# Designing a nanobody against group 2 truncated hemoglobin GlbO

Target, GlbO: MTQPQRSFYDEVGGHDTFRTLVSRFYQLVREDEILLPLYPEEDLDGAEVRLRMFLEQYWGGPRTYSDQRGHPRLRMRHAPFRIGYLERDAWLRCMHTAVAEIDSQTLDDEHRAELLAYLEMAAHSMVNSPF

Starting nanobody, numbered sequentially rather than by an antibody scheme: EVQLVESGGGLVQPGRSLTLSCAASGFTAGIFEMTWYRQAPGKQRELVAFIAARSTNYADSVKGRFTISRDNAKNSIYLQMNSLRPEDTALYYCAALGLNLIISSGFYEYWGQGTQVTVSS

Predicted starting complex, target first:
């Protein structure tokens, strides 16, 4: 079930904006010396889909991930490495770059700041959470 | 593995209140969203409420009566259920959605066993 009209997702351009964001982010990851080694090569496309679907749902778009829970492509895999501040900072650099490339007509200053604040808080949680 | 343990279910009279708890343990790193679902006999499982880092949301049928909350120190969420009705009778499940955004090796998703809520005279 989609969110009501005027969700953040709808206000910033919906699927196309999140696709552009996450696609660009993973292009940057493929060139990043800190992040790229964390991924099995065959899982990068899957990682892109999972991140995009989650972000779309989180910001009020379709609940595609929740409706497909248990699907093999979406199932958790145990992380092989502890994530530290180095990886978090690299992730945030790539994400800040990708978000900055979305033009202000699509993502105005207020929505951009809110998106970045969430991404920063989420990444921080990954570093400080117990395994 | 992540383990989710629900508690607090029981038999209550209509109009009364009940608080459900869901405690998460094990590898809880990166849990961003926790959700209460319910399933009544013969019906599909339906979302009741979710709580994420910055937001909550409720099914229309429970808005104004139920409140979801989180205690990060205990890795637990709660569902305060007020003004209970017979149609709230169901097995209530806790689910956790997590992701390691940094490595993107996969999302994780776990379900509890459920706690029965029965609302009858």
């Amino acid at each position: 079930m989609t969110q009501p009209q005027r969700s953040f997702y709808d206000e910033v351009g919906g699927h196309d904006t999140f696709r552009t964001l996450v696609s660009r982010f993973y292009q940057l990851v493929r060139e990043d010396e800190i992040l790229l080694p964390l991924y099995p090569e065959e899982d990068l496309d899957g990682a892109e889909v999972r991140l995009r679907m989650f972000l779309e749902q989180y910001w009020g778009g379709p609940r595609t991930y929740s409706d497909q829970r248990g699907h093999p492509r979406l199932r958790m895999r145990h992380a092989p490495f502890r994530i530290g501040y180095l990886e978090r900072d690299a992730w945030l650099r790539c994400m800040h770059t990708a978000v900055a490339e979305i033009d202000s007509q699509t993502l105005d200053d207020e929505h951009r700041a809110e998106l970045l604040a969430y991404l920063e808080m989420a990444a921080h949680s990954m570093v400080n959470s117990p395994f | 593995e992540v383990q989710l343990v629900e508690s607090g279910g029981g038999l209550v009279q209509p109009g009364r209140s009940l608080t459900l708890s869901c405690a998460a343990s094990g590898f809880t790193a990166g849990i961003f969203e926790m959700t209460w679902y319910r399933q009544a006999p013969g019906k599909q499982r339906e979302l009741v409420a979710f709580i994420a880092a910055r937001s909550t949301n409720y099914a229309d049928s429970v808005k104004g009566r139920f409140t979801i909350s989180r205690d990060n120190a205990k890795n637990s969420i709660y569902l305060q259920m007020n003004s209970l009705r017979p149609e709230d009778t169901a097995l209530y499940y806790c689910a956790a959605l997590g992701l390691n955004l940094i490595i993107s090796s996969g999302f994780y998703e776990y379900w509890g066993q459920g706690t029965q809520v029965t609302v009858s005279s």

All structures and binding outcomes here are computed predictions, not measurements.

## Design 1: I103G + E109Q

What happens when CDR3 gives up a hydrophobic side chain and a negative charge?

Prediction: The design comes out about level with the start, which is kept. G103 trades packing on target L38 for a backbone hydrogen bond to Y39. Q109 rests against target L74 instead of forming a salt bridge with R69. The pose shifts and binder E33 pairs with target R63, so gains may offset losses.

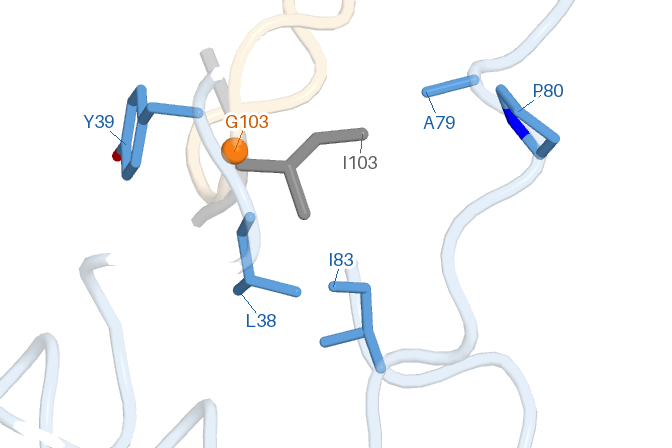
I103G, with the old side chain gray, the new residue orange, and target residues including L38 and Y39 blue. Dashes in these pictures mark polar contacts in a single prediction; some don't hold up in repeat predictions, and the text doesn't count them.

## Design 2: A29E + A95Y + L101W

How do larger side chains in CDR1 and CDR3 fare?

Prediction: They come out behind the start, with no reliable pose. Binder L101 lay against target W91 and M126, where tryptophan may be too bulky. A29 and A95 had no steady contacts, but replacing them could also matter.

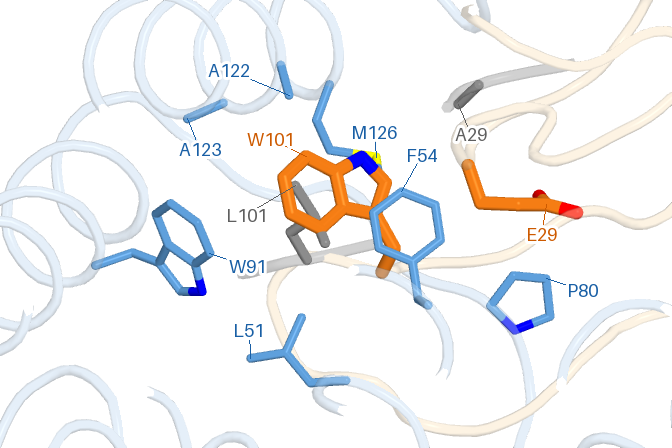
L101W and A29E, with target residues including F54, W91 and M126.

## Design 3: L101V + F107N

What about smaller side chains at two CDR3 positions?

Prediction: This pair falls behind the start and cannot be placed with confidence. Binder F107 packed against target R50, F54 and Y65, a largely aromatic patch that probably suits asparagine poorly. Valine may also fall short of target W91 and M126.

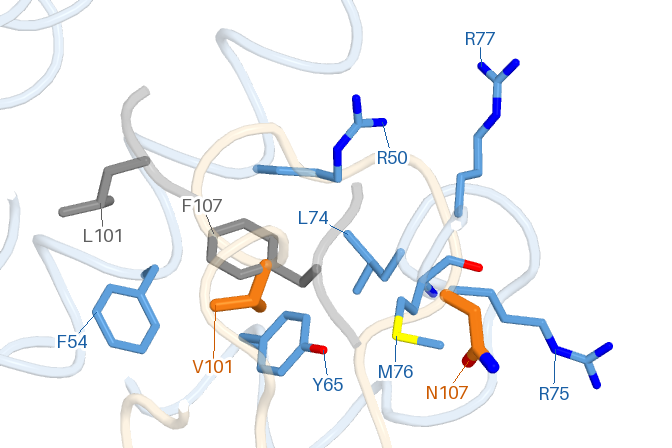
F107N and L101V laid onto the earlier pose, with target R50, F54 and Y65.

## Design 4: T28I + R54K + S104T

What follows from one substitution in each CDR?

Prediction: The design comes out far ahead, and all three substitutions are carried forward. In a shifted pose, I28 reaches target S125, where threonine had no steady contact. K54 keeps the salt bridge to target E114 and adds packing, while binder I31 settles against target Y118 and A122. T104 loses serine's hydrogen bonds to target Y26 and R50. The added packing may outweigh that loss, though no single substitution can be credited.

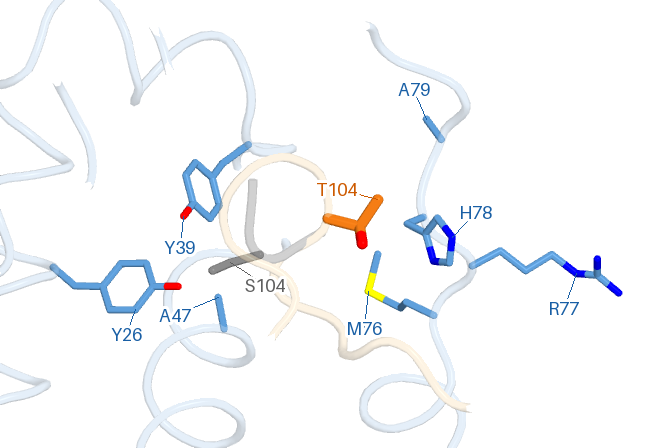
S104T, with target residues including Y26, A47 and H78.

## Design 5: I28V + T104I

Does it matter if CDR1 loses a little bulk and CDR3 loses a hydroxyl?

Prediction: The result lands far behind the best design so far, without a dependable pose. Valine may lose I28's contact with target S125. Binder T104 only grazed target R50 and H78, so its contacts explain little.

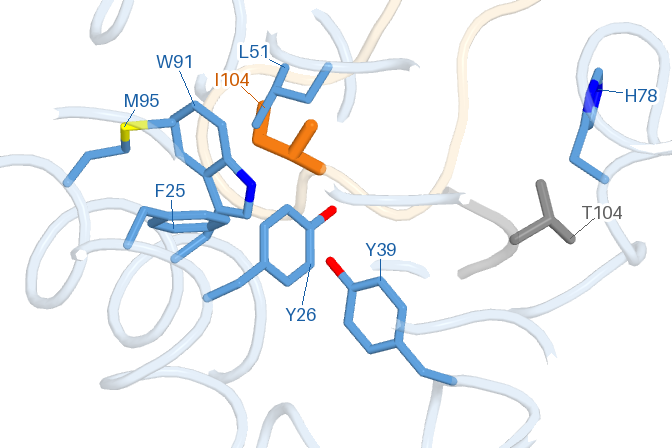
T104I laid onto the earlier pose, with target Y26, Y39 and H78.

## Design 6: F32W + G98I + F107L

How does redistributing hydrophobic bulk across CDR1 and CDR3 turn out?

Prediction: It comes out far behind, and the pose is uncertain. Binder F32 and G98 only brushed the target, whereas F107 lay against target R50 and Y65. Losing that ring could contribute, as could stiffening CDR3 with a branched residue in place of glycine.

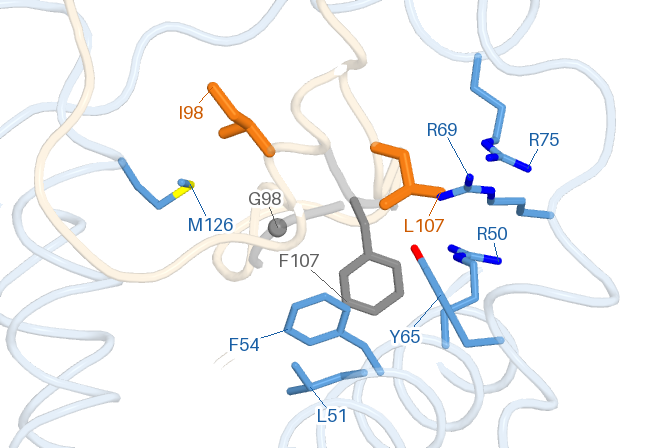
F107L and G98I, with target residues including R50, F54 and Y65.

## Design 7: F50Q + S105K

What do an amide in CDR2 and a positive charge in CDR3 do?

Prediction: They leave the design roughly level and are not adopted. Q50 hydrogen-bonds to target R63, where phenylalanine had packed, perhaps an even exchange. Binder position 105 makes only glancing contact as either serine or lysine.

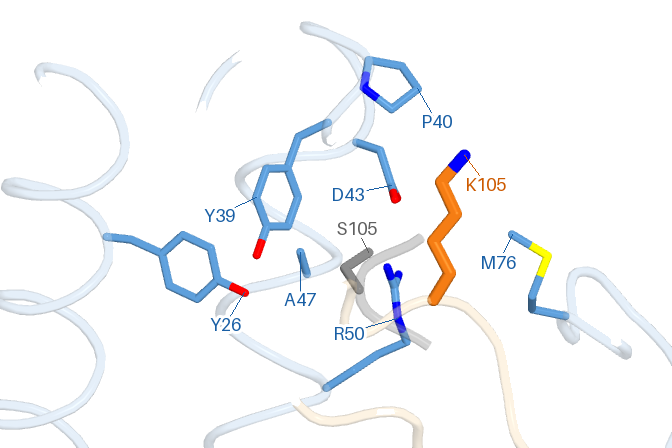
S105K, with target residues including P40, D43 and R50.

## Design 8: K54G + G98A

What if CDR2 gains a glycine and CDR3 loses one?

Prediction: The design drops far behind, with no trustworthy pose. Glycine cannot supply K54's salt bridge to target E114, a plausible cause. The effect of replacing binder G98, which skimmed target F54, cannot be separated out.

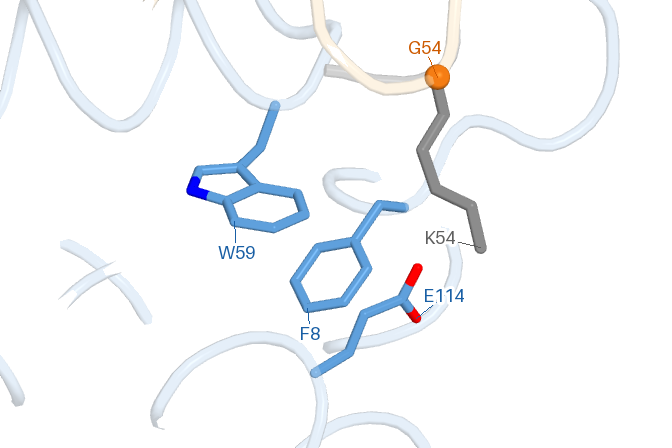
K54G laid onto the earlier pose, with target F8, W59 and E114.

## Design 9: K54R + L97F + G98M

How does restoring arginine in CDR2 combine with enlarging two CDR3 residues?

Prediction: The combination finishes far behind, its placement unresolved. Arginine paired with target E114 in the starting design, so charge is an unlikely explanation. Binder L97 sat against target Y65, and phenylalanine may crowd that spot, especially beside a new methionine.

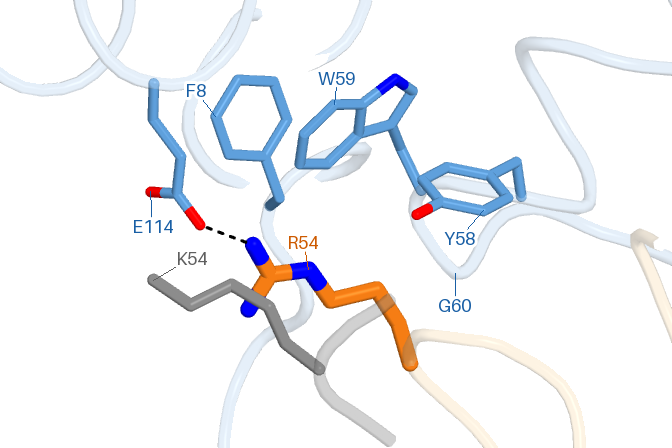
K54R, with target residues including Y58, W59 and E114.

## Design 10: F32L + A53W + K54F

What comes of removing an aromatic ring from CDR1 and adding two aromatic residues to CDR2?

Prediction: This design comes out far behind. L32 gains packing on target F54, Q57, Y58 and Y65, and binder F54 lies against target F8 and Y58 to G60. However, the salt bridge to target E114 disappears. W53 still hydrogen-bonds to target Y58, but no longer backbone to backbone, and in the shifted pose binder I31 leaves target Y118 and A122. The new packing apparently cannot replace these interactions.

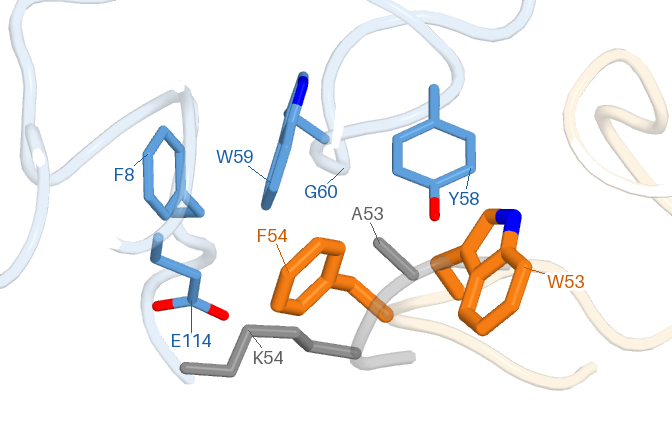
K54F and A53W, with target F8, Y58, W59, G60 and E114.

## Design 11: G98M + T104S

How does CDR3 fare with methionine at 98 and serine back at 104?

Prediction: It comes out ahead, becoming the best design so far. S104 regains a hydrogen bond to target Y26, a backbone hydrogen bond to R50 and packing on A47, suggesting that threonine's extra methyl fitted poorly. M98 has no steady contact but may shape the loop, and binder L99 now meets target R50. Methionine at 98 is thus tolerated in this setting.

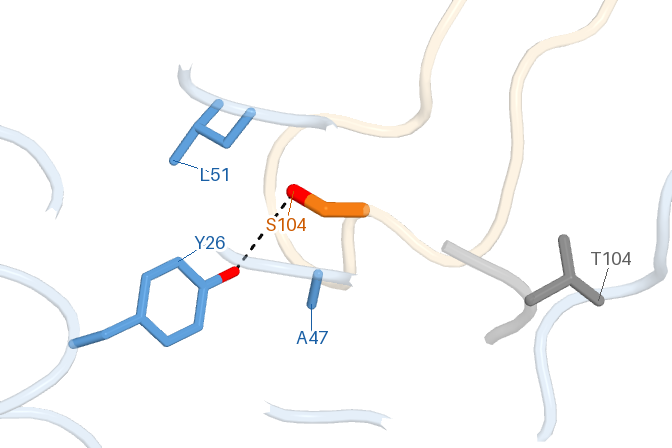
T104S, with the old binder laid onto the new pose beside target Y26, A47 and L51.

## Design 12: F50W + K54D

What do a larger ring and a reversed charge do in CDR2?

Prediction: They put the design far behind, with no convincing pose. Aspartate would probably repel target E114, K54's salt-bridge partner. Tryptophan might also disturb the packing of binder position 50 on target R63.

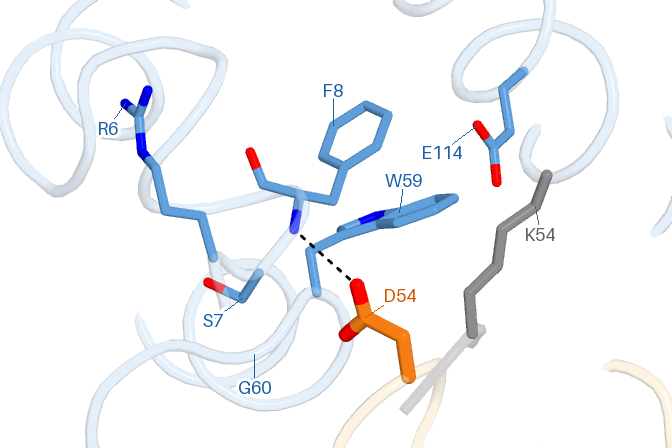
K54D, with target residues including F8, W59 and E114.

## Design 13: I31E + E33Y

What if CDR1's negative charge moves from position 33 to 31?

Prediction: The design comes out behind. E31 keeps isoleucine's contacts with target Y118, M121 and A122 and adds a hydrogen bond to S125, but burying a charge on this nonpolar patch may be costly. Y33 replaces the salt bridge to target R63 with a hydrogen bond.

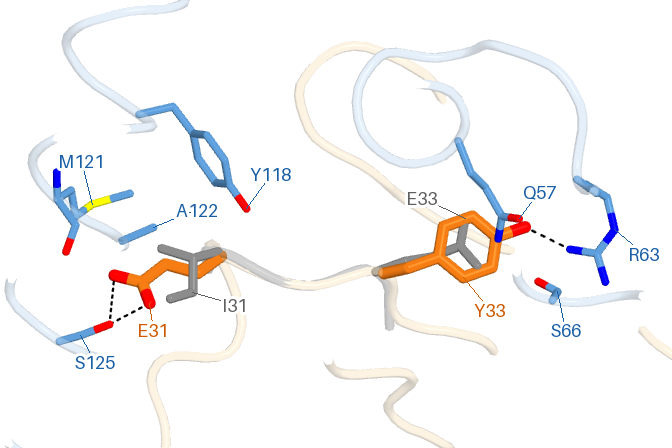
I31E and E33Y, with target residues including R63, Y118 and S125.

## Design 14: A52P + Y110Q

How do proline in CDR2 and glutamine at the end of CDR3 fare?

Prediction: Together they fall far behind. P52 loses alanine's packing on target Y58, and the pose shifts, breaking backbone hydrogen bonds from binder G30 and I31 to target Y58 and Y118. Proline's rigidity may be responsible. Binder position 110 has no steady contact either way, though an indirect effect is possible.

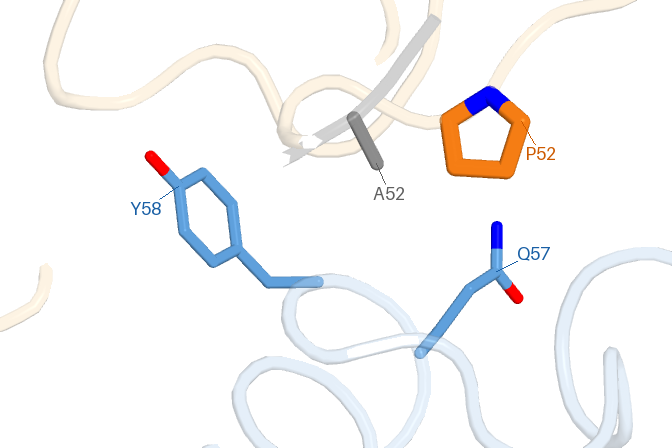
A52P, with target Q57 and Y58.

## Design 15: A29V + A52G

What happens when an alanine grows in CDR1 and another shrinks in CDR2?

Prediction: The design moves ahead, and both substitutions are kept. Position 29 still has no steady contact, and G52 only grazes target Y58, where alanine had packed. Binder E109 gains a salt bridge to target R69, but contacts at the substituted positions do not explain the improvement.

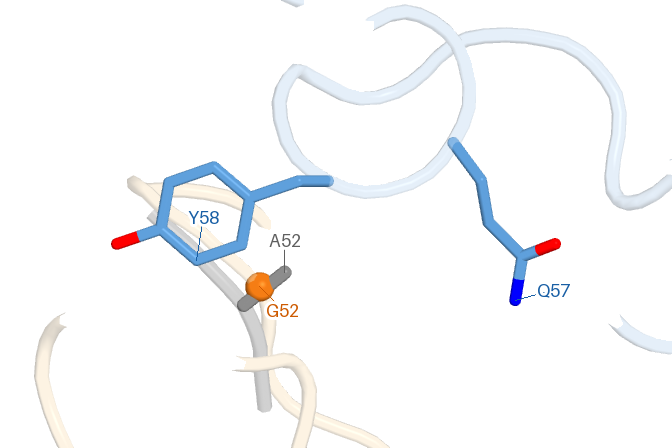
A52G, with target Q57 and Y58.

## Design 16: E33Y + K54H + E109Q

What is the effect of replacing a charged residue in each CDR?

Prediction: This comes out behind the best design so far. Y33 and H54 make hydrogen bonds to target R63 and E114 in place of salt bridges, and Q109 loses target R69. Charge pairing appears useful, although the individual contributions are unknown.

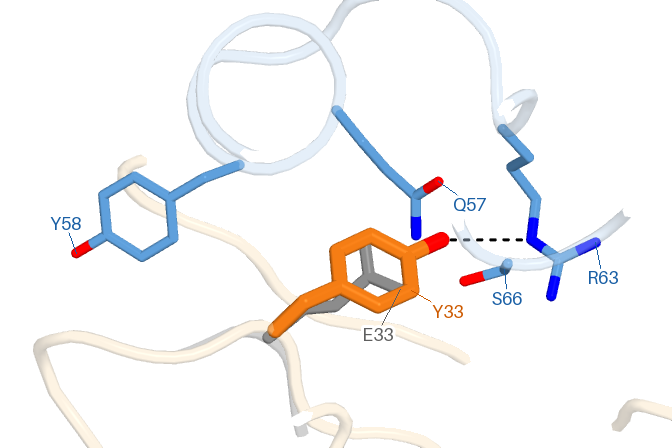
E33Y, with target Q57, Y58, R63 and S66.

## Design 17: G26Y + F107W

Does more aromatic bulk in CDR1 and CDR3 change anything?

Prediction: The design finishes about even and is not carried forward. Y26, like glycine, hardly reaches target P130 and F131. W107 stays on target Y65 while exchanging R50 and L74 for F54 and R69, suggesting that this patch accepts either ring.

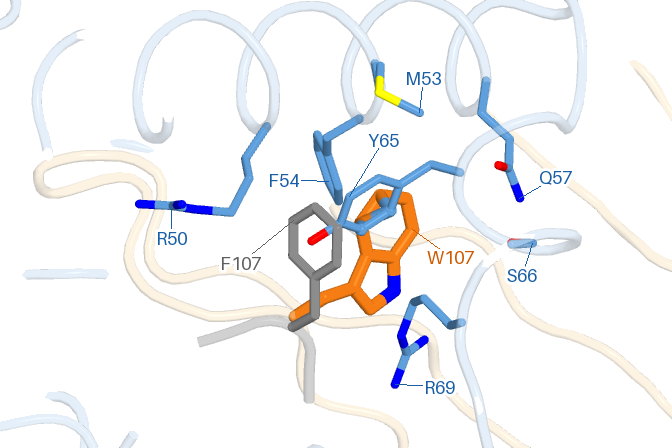
F107W, with target residues including F54, Y65 and R69.

## Design 18: I31L + L101M

How do two hydrophobic swaps in CDR1 and CDR3 compare?

Prediction: They come out about level, so the best design so far stands. L31 reproduces isoleucine's contacts. M101 keeps the backbone hydrogen bond to target W91 and trades M126 for L51 and A122. Binder S104 switches its hydrogen bond from target Y26 to the backbone of A47. Both substituted positions seem to accept similar nonpolar side chains.

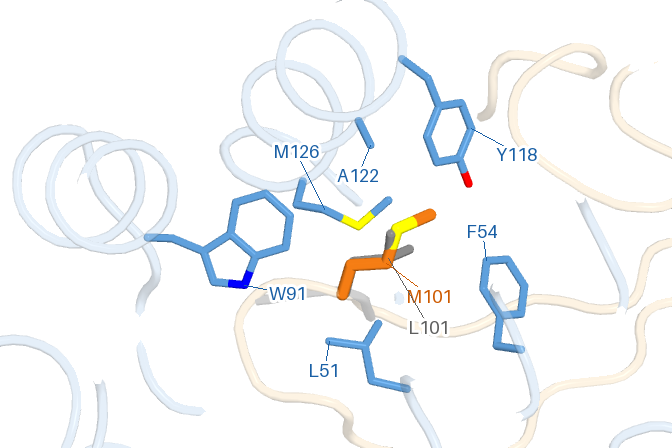
L101M, with target residues including L51, F54, W91 and Y118.

## The final design: T28I + A29V + A52G + R54K + G98M

Design 15 is the best overall, far ahead of the start in the prediction and with a confidently modelled interface.

Final sequence: EVQLVESGGGLVQPGRSLTLSCAASGFIVGIFEMTWYRQAPGKQRELVAFIGAKSTNYADSVKGRFTISRDNAKNSIYLQMNSLRPEDTALYYCAALMLNLIISSGFYEYWGQGTQVTVSS

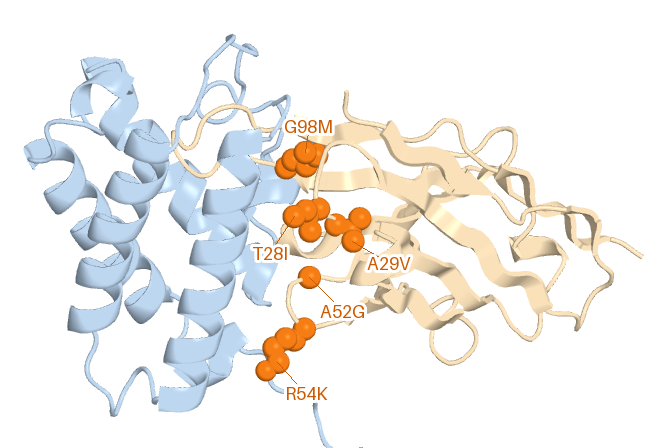
The final complex, with the target pale blue, the binder pale orange and side chains that differ from the start as orange spheres.

## What GlbO wants from a binder

The predictions favor a hydrophobic CDR3. Binder L99, L101, I102 and I103 cover a surface that includes target L38, F54, W91 and M126, while L97 and an aromatic residue at 107 meet target Y65. Serine appears to suit position 104, near target Y26. In CDR1, isoleucine or leucine at 31 fits against target Y118, M121 and A122.

They also favor complementary charges: lysine at binder 54 for target E114, and glutamates at 33 and 109 for target R63 and R69. Small residues at binder 52 and 53 seem to let the CDR2 backbone pair with target Y58.

The predictions disfavor designs that remove or reverse the charge at binder 54, put proline at 52, enlarge 53 or 97, place a charge at 31, or lose the ring at 107. Each of these changes came with others, so these warnings are inferences.